The target was a helix-turn-helix transcriptional regulator from Pseudomonadota.

Target sequence: MMTKSKQYIAGQIGRCIAKRRLAANLTQDQVAESLGIGYEAVSRMERGVTIPTIIRLAELADIFGCGIQELIIESSTRADDQSEQIRSMLAQLSKDDRKIILDTVETLYLRLKSP

Starting nanobody, numbered sequentially along the chain: QVQLQESGGGLVQAGGSLRLSCAASERTLKGYAMGWFRQGPGKEREFAAAIMGGSGSTYYADSVKGRFTISRDNDKNTVYLQMNSLKPDDTAVYYCAAGRALGVYTITRPEKYDYWGQGTQVTVSS

Here is the predicted structure of the unmutated complex.
Amino acid sequence: MMTKSKQYIAGQIGRCIAKRRLAANLTQDQVAESLGIGYEAVSRMERGVTIPTIIRLAELADIFGCGIQELIIESSTRADDQSEQIRSMLAQLSKDDRKIILDTVETLYLRLKSP
Amino acid sequence: QVQLQESGGGLVQAGGSLRLSCAASERTLKGYAMGWFRQGPGKEREFAAAIMGGSGSTYYADSVKGRFTISRDNDKNTVYLQMNSLKPDDTAVYYCAAGRALGVYTITRPEKYDYWGQGTQVTVSS
Repeated sequence: MMTKSKQYIAGQIGRCIAKRRLAANLTQDQVAESLGIGYEAVSRMERGVTIPTIIRLAELADIFGCGIQELIIESSTRADDQSEQIRSMLAQLSKDDRKIILDTVETLYLRLKSP
Repeated sequence: QVQLQESGGGLVQAGGSLRLSCAASERTLKGYAMGWFRQGPGKEREFAAAIMGGSGSTYYADSVKGRFTISRDNDKNTVYLQMNSLKPDDTAVYYCAAGRALGVYTITRPEKYDYWGQGTQVTVSS
């Protein structure tokens, strides 16, 4: 019997697996063949019924061509996506230019959060 | 498009060593598993060794385990097969292959690989 915390984690991992499988243009049967397991075992992982071992996740990451962290950490919100986009832009700037961006964002945030 | 070119084959006496290289046309091998297959005279192409694209996990046929070592250098887009303690039975054309979406149960299956080199001859004399 899985606890509520395990059910939440299993669900998160399962959604990540499904997302990466679809992004790789693979069926559950194809993933099952590559792993040497039954279709139902892949379906159970994606539905959050079972939690894969760390070794299983590494094998899935190899099949999908992604990092293992992409199967554990869900890209959960539009804010998270926007934060990653901003991080990428900042990485291309000098220290001084990053500070200009940060100061501007802070100024806008303080203005917008005030009544 | 990946194009593969093997090198390093030749004639060697039993007990000797050879190092095969396989250079890929692309600059990155991210996401691709790389494998070495071999085909002896009158035989079917058989699995020898493979290395996964992400984890770098390695796999070997029982007949070469402990004697062959596969490795890769992603900066040079190259995979290597170090063959030690060579036996006459190792005589074959050795082929490099690359494939996507390969797992433990498909890494040994030649029909699952997308790209193939033209092969390099290895001959082990007694």

All structures and binding effects described here were computed, and none was measured.

## Variant 1: Leu102Phe

Leu102, in the binder's CDR3, lay only lightly against Ser34 and Ile63 of the target. Relative to the starting design, which served as the first reference, the predicted outcome of Leu102Phe was a loss of affinity. The variant could not be placed reliably on the target, so its contacts were unknown. A rigid aromatic ring may have been harder to accommodate than leucine, and the reference was kept.

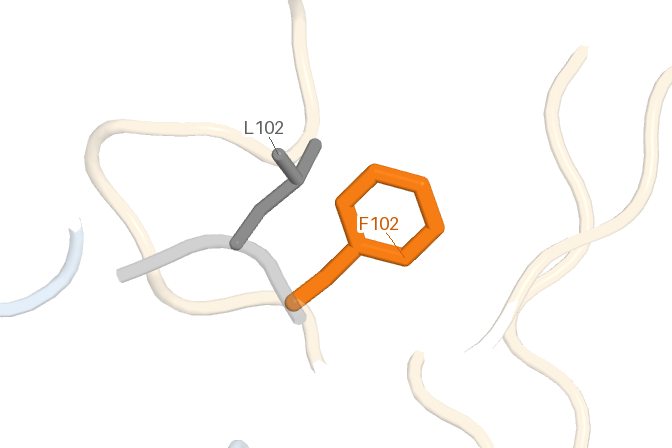
Leu102Phe, with the old side chain in gray and the new one in orange; target residues, blue in the close-ups, are too distant to appear here. Dashes in these pictures mark polar contacts in a single prediction; the text follows the consensus of the predictions, so the two can differ.

## Variant 2: Val104Pro

Val104, also in CDR3, made only marginal contact with the target's Ser34. Carrying Val104Pro, the binder was predicted to form a much stronger interaction than the reference did. The proline packed against target Glu59. Because its ring restricts backbone rotation, it may also have held the loop in a shape suited to this surface. This variant became the reference.

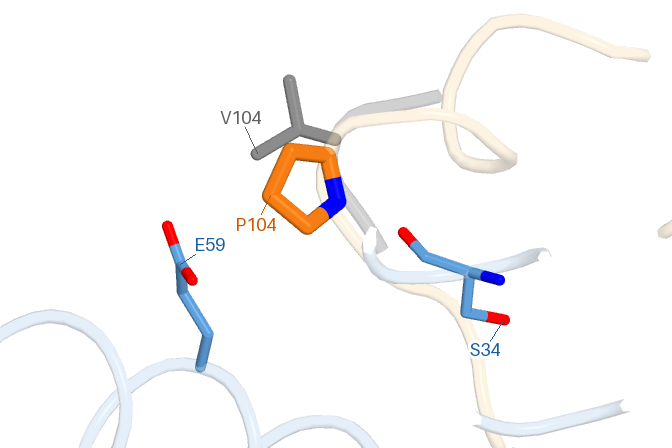
Val104Pro with target Ser34 and Glu59, the earlier binder superimposed on the new pose.

## Variant 3: Thr106His

Thr106 in CDR3 packed against target Glu33 and Ser34 and formed a hydrogen bond with the latter. With Thr106His, the binder was predicted to bind far worse than the reference. No dependable model of the complex emerged. The imidazole ring was probably too large for a site that held the compact threonine close to the target helix, and the mutation was dropped.

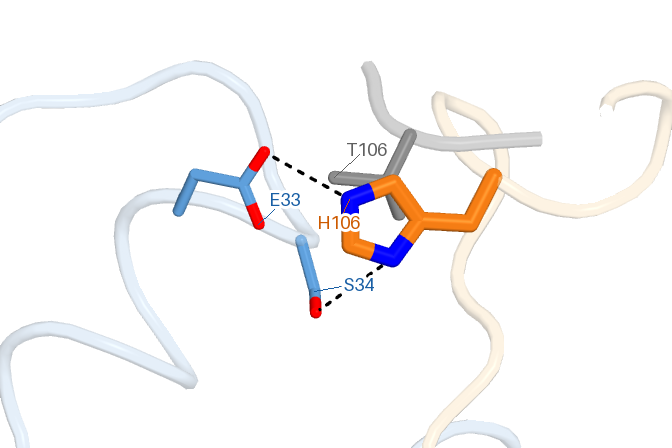
Thr106His beside target Glu33 and Ser34.

## Variant 4: Ser55Arg

Ser55 in CDR2 formed hydrogen bonds to target Asp62 through both its backbone and its side chain. For Ser55Arg, the computed result was a loss of affinity. Arginine kept the backbone bond and packed on target Ala58 and Ala61, but formed no salt bridge to replace the serine's side-chain bond. Elsewhere, binder Ser57 gained a hydrogen bond to Asp62, and binder Arg100 gained one to the backbone of target Ala24. These additions apparently did not make up for the short, well-placed hydroxyl, so serine was retained.

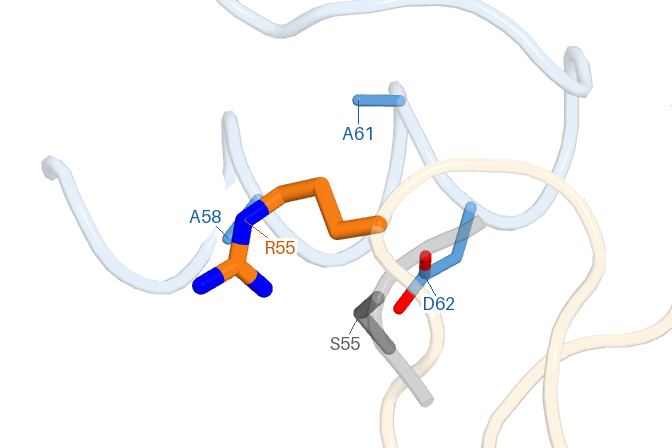
Ser55Arg with target Ala58, Ala61 and Asp62.

## Variant 5: Gly103Val

Gly103 in CDR3 only grazed target Ser34 and Ile63. The modelled interaction of the Gly103Val variant was much weaker than that of the reference, and its position on the target was uncertain. Glycine takes up little room and permits backbone angles that a branched residue disfavors. Either property could have mattered here, and glycine stayed.

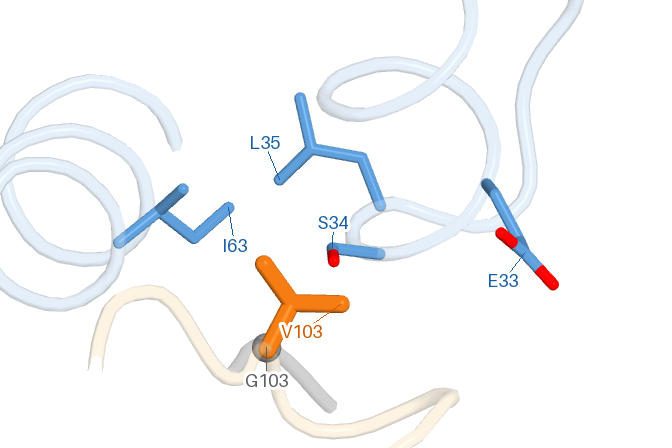
Gly103Val superimposed on the earlier design's pose, with target Glu33, Ser34, Leu35 and Ile63.

## Variant 6: Gly54Ala

Gly54 in CDR2 formed a backbone hydrogen bond to target Asp62. Carrying Gly54Ala, the binder was expected to bind about as well as the reference. The backbone bond persisted, the alanine packed on Asp62, and binder Arg100 again bonded to the backbone of target Ala24. The site appeared to tolerate a methyl group without profiting from it, and the reference was unchanged.

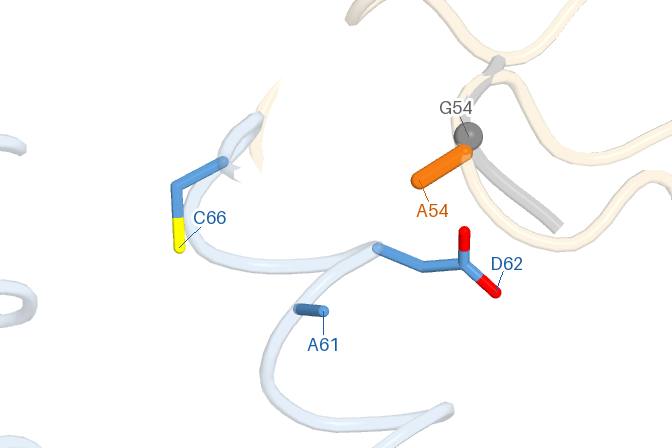
Gly54Ala near target Ala61, Asp62 and Cys66.

## Variant 7: Pro104Leu

Pro104, introduced into CDR3 in variant 2, packed against target Glu59. Pro104Leu gave a large predicted loss of affinity. Leucine lost the Glu59 contact and merely brushed target Ser34, much as the original valine had. Since both aliphatic residues fell well short of proline, the ring's shape or backbone constraint probably mattered more than hydrophobicity. Proline was kept.

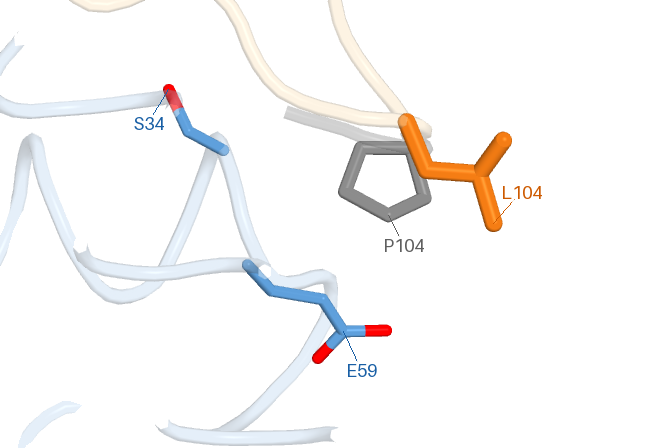
Pro104Leu with target Ser34 and Glu59.

## Variant 8: Ala101Pro

Ala101 in CDR3 packed on target Leu26 and formed a backbone hydrogen bond to target Ser34. With Ala101Pro, the computed interaction was far weaker than that of the reference. The binding geometry could not be established. Proline lacks an amide hydrogen and constrains the chain, so it may have disrupted the backbone bond or bent the loop away from Leu26. The residue that suited position 104 was therefore not adopted at 101.

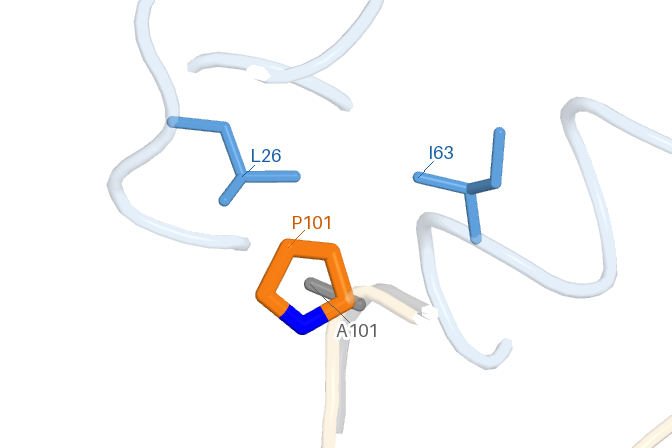
Ala101Pro with target Leu26 and Ile63.

## Variant 9: Gly103Arg

Gly103, with its faint contacts to target Ser34 and Ile63, was next replaced by a long, charged residue. The Gly103Arg variant was predicted to bind much worse than the reference. As with valine, no reliable pose was obtained. Two chemically different side chains had now given the same result, suggesting a need for glycine's small size or backbone freedom. The reference was retained.

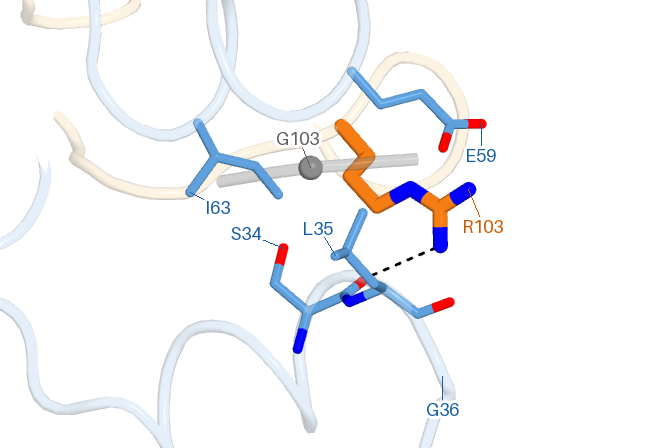
Gly103Arg among target Ser34, Leu35, Gly36, Glu59 and Ile63.

## Variant 10: Met34Trp

The binder's Met34, in CDR1, had no persistent contact with the target. The predicted outcome of Met34Trp was a gain of affinity. Tryptophan made no stable target contact either, but binder Ala101 now packed on target Ile63, and binder Arg100 bonded to the backbone of target Ala24. Position 34 usually faces into the nanobody fold, so the larger ring may have adjusted the neighboring CDR3 indirectly. The Arg100 bond was unlikely to be the whole explanation, having also appeared in variants 4 and 6 without a net benefit. Trp34 was carried forward with Pro104 in the new reference.

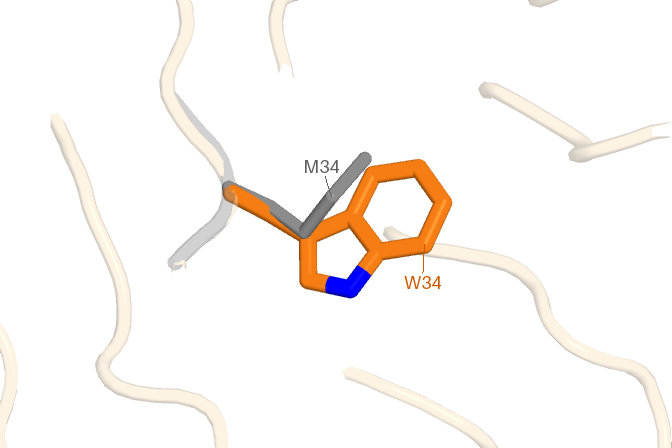
Met34Trp in the binder, with no target residue near enough to be drawn.

## Variant 11: Gly54Asp

In the new reference, Gly54 of CDR2 still bonded through its backbone to target Asp62. Carrying Gly54Asp, the binder formed a weaker modelled interaction than the reference. The backbone bond survived, but the new carboxylate lay close to that of Asp62, and binder Ala101 lost its packing on target Ile63. Repulsion between the two negative charges probably contributed, and the mutation was discarded.

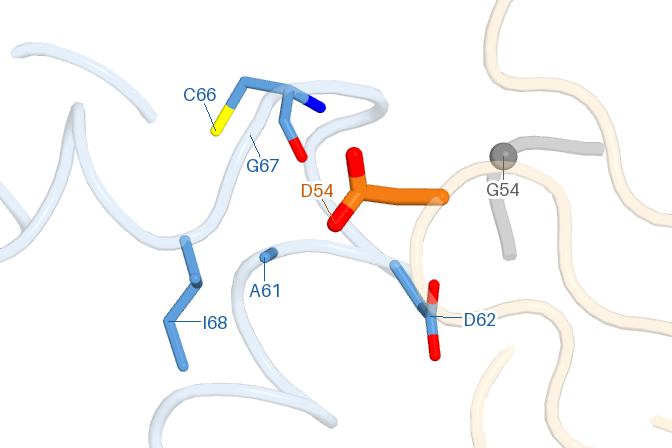
Gly54Asp with target Ala61, Asp62, Cys66, Gly67 and Ile68.

## Variant 12: Gly31Leu

Gly31 in CDR1 sat at the fringe of the interface, in slight contact with target Asp62 and Gly65. The Gly31Leu variant was expected to bind worse than the reference. Leucine packed on Gly65, but two other contacts disappeared: the backbone bond from binder Gly54 to target Asp62, and the packing of binder Ala101 on target Ile63. The added bulk may have nudged the binder away from more useful interactions, and glycine was kept.

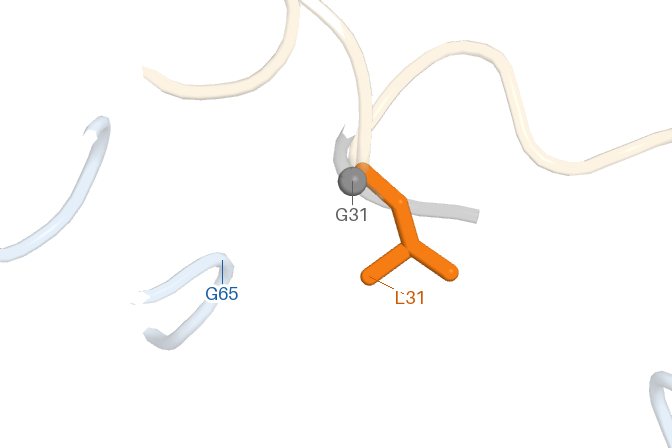
Gly31Leu next to target Gly65.

## Variant 13: Leu102Arg

At this stage, Leu102 in CDR3 made glancing contacts with target Asp62 and Ile63. For Leu102Arg, the prediction was a large loss of affinity. The complex could not be modelled with confidence, so there was no evidence of a salt bridge to the nearby aspartate. Together with the phenylalanine result, this suggested that leucine's size and aliphatic character suited the loop despite its limited target contact. Leucine remained in place.

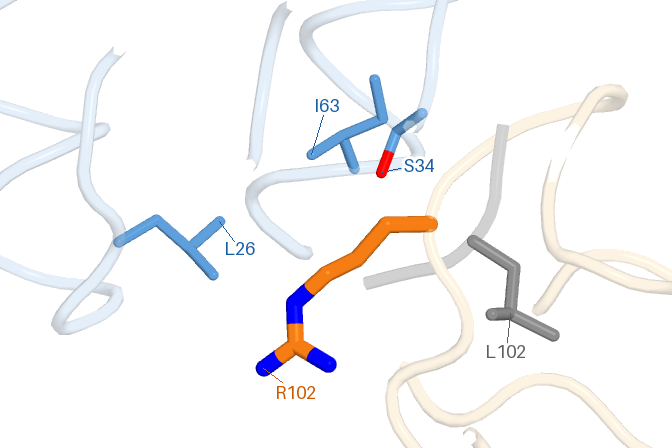
Leu102Arg with target Leu26, Ser34 and Ile63.

## Variant 14: Tyr105Asn

Tyr105 in CDR3 packed on target Leu35 and Gly36 and shared a backbone-to-backbone hydrogen bond with target Ser34. With Tyr105Asn, the predicted interaction was stronger than that of the reference. Asparagine kept the Ser34 bond and the Gly36 contact, and added a hydrogen bond to the backbone of target Glu33. Binder Pro104 took over the packing on Leu35, while binder Thr106 lost its hydrogen bond to Ser34. Glu33 lies near the end of a helix, where backbone carbonyls often lack partners, so a short amide was plausibly a better match than an aromatic ring. Asn105 joined Trp34 and Pro104 in the reference.

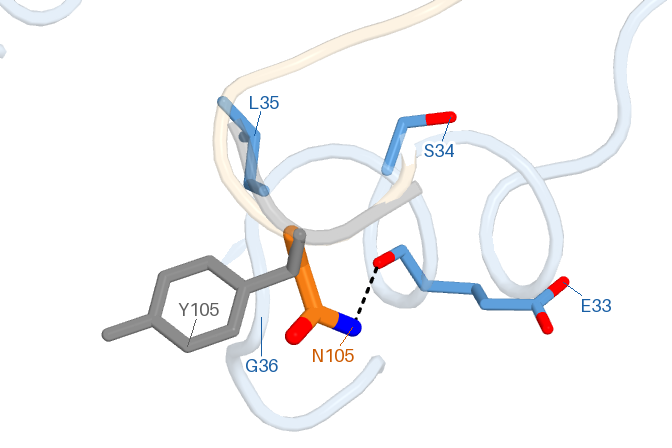
Tyr105Asn against target Glu33, Ser34, Leu35 and Gly36.

## Variant 15: Asn105Arg

The newly introduced Asn105 bonded to the backbones of target Glu33 and Ser34 and packed on target Gly36. Carrying Asn105Arg, the binder was computed to bind worse than the reference. The Glu33 bond was lost and the contacts reverted to those seen with tyrosine, including packing on target Leu35 and the bond from binder Thr106 to Ser34. This supported the inference that reaching the Glu33 backbone was the advantage of asparagine, which was retained.

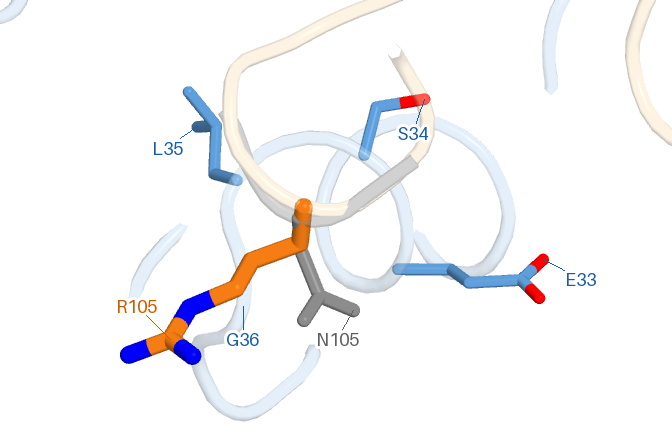
Asn105Arg against target Glu33, Ser34, Leu35 and Gly36.

## Variant 16: Thr28His

Thr28 in CDR1 made no lasting contact with the target. Thr28His produced essentially no change in predicted affinity. Histidine likewise found no stable partner, consistent with a position outside the working interface. The reference stayed as it was.

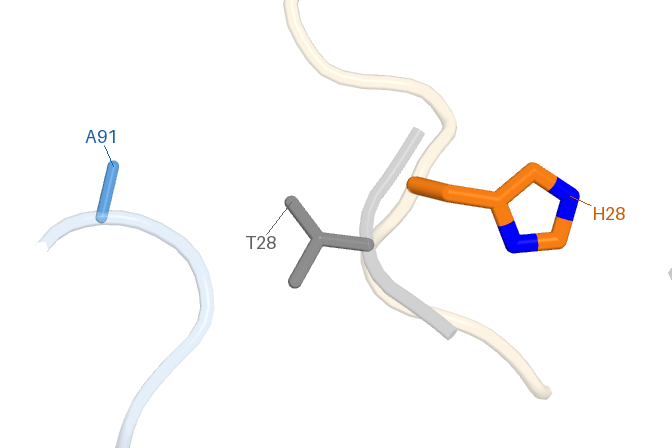
Thr28His with target Ala91.

## Variant 17: Thr106Lys

Thr106 in CDR3 still packed on target Glu33 and Ser34, though now without a hydrogen bond. The Thr106Lys variant was predicted to interact far more weakly than the reference. Yet lysine preserved the packing and added both a salt bridge to Glu33 and a hydrogen bond to Ser34, so the contacts did not explain the result. Binder Arg109 and Lys112 already paired with Glu33, and another positive charge may have offered little. As histidine had also fared poorly, a preference for a compact residue seemed likely, and threonine was kept.

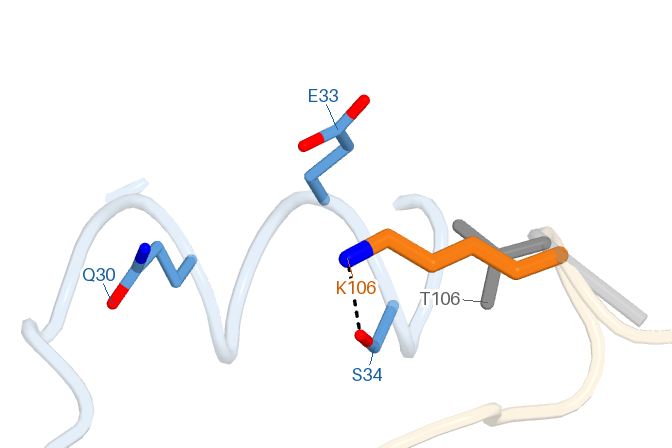
Thr106Lys with target Gln30, Glu33 and Ser34.

## Variant 18: Gly54Lys

Gly54 in CDR2 continued to supply its backbone hydrogen bond to target Asp62. With Gly54Lys, the binder was predicted to bind worse than the reference. Lysine kept that bond and packed on target Asp62, Gly65 and Cys66, but formed no salt bridge. Alanine had been tolerated whereas larger residues of either charge were not, suggesting that size or the cost of desolvating a charge mattered beyond simple repulsion. The mutation was not adopted.

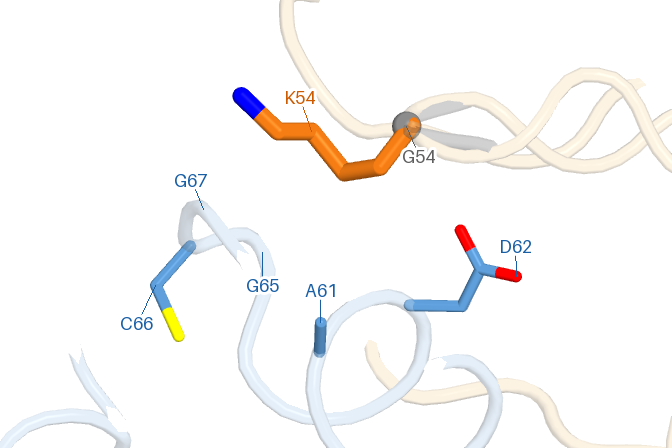
Gly54Lys with target Ala61, Asp62, Gly65, Cys66 and Gly67.

## Final design and interface preferences

The best design overall carried Met34Trp/Val104Pro/Tyr105Asn. It was predicted to bind far better than the starting nanobody, and its interface was modelled with confidence.

Final sequence: QVQLQESGGGLVQAGGSLRLSCAASERTLKGYAWGWFRQGPGKEREFAAAIMGGSGSTYYADSVKGRFTISRDNDKNTVYLQMNSLKPDDTAVYYCAAGRALGPNTITRPEKYDYWGQGTQVTVSS

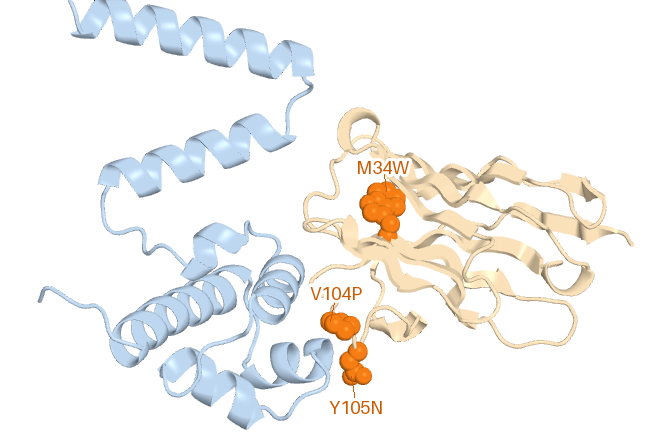
The final complex, with the target in pale blue, the binder in pale orange and the mutated side chains as orange spheres.

The predictions favored a CDR3 fitted closely around the target's Glu33 to Gly36 segment. In the binder, Ala101 packed on target Leu26 and bonded through its backbone to Ser34, while Pro104 packed on Leu35 and Glu59. A short amide at binder position 105 reached the Glu33 backbone, and a compact threonine suited position 106. Binder Arg109 and Lys112 formed salt bridges with target Glu33, and Arg100 bonded to the Ala24 backbone, although these three residues were never varied. Leu102, Gly103 and Trp34 were also preferred in the binder despite little or no target contact, possibly because they supported the loop's shape.

The second anchor was target Asp62, held by binder Met52 through packing and by Gly54 and Ser55 through hydrogen bonds. Here the predictions favored glycine or alanine at position 54 and the small hydroxyl side chain at 55.

The models disfavored proline at binder position 101, valine or leucine at 104, added bulk at 31, 102, 103 and 106, and a negative charge beside target Asp62. Although the site included acidic residues, every added arginine or lysine lowered predicted affinity. Overall, the predictions favored loop shape and short, well-placed hydrogen bonds over extra charge or additional contacts.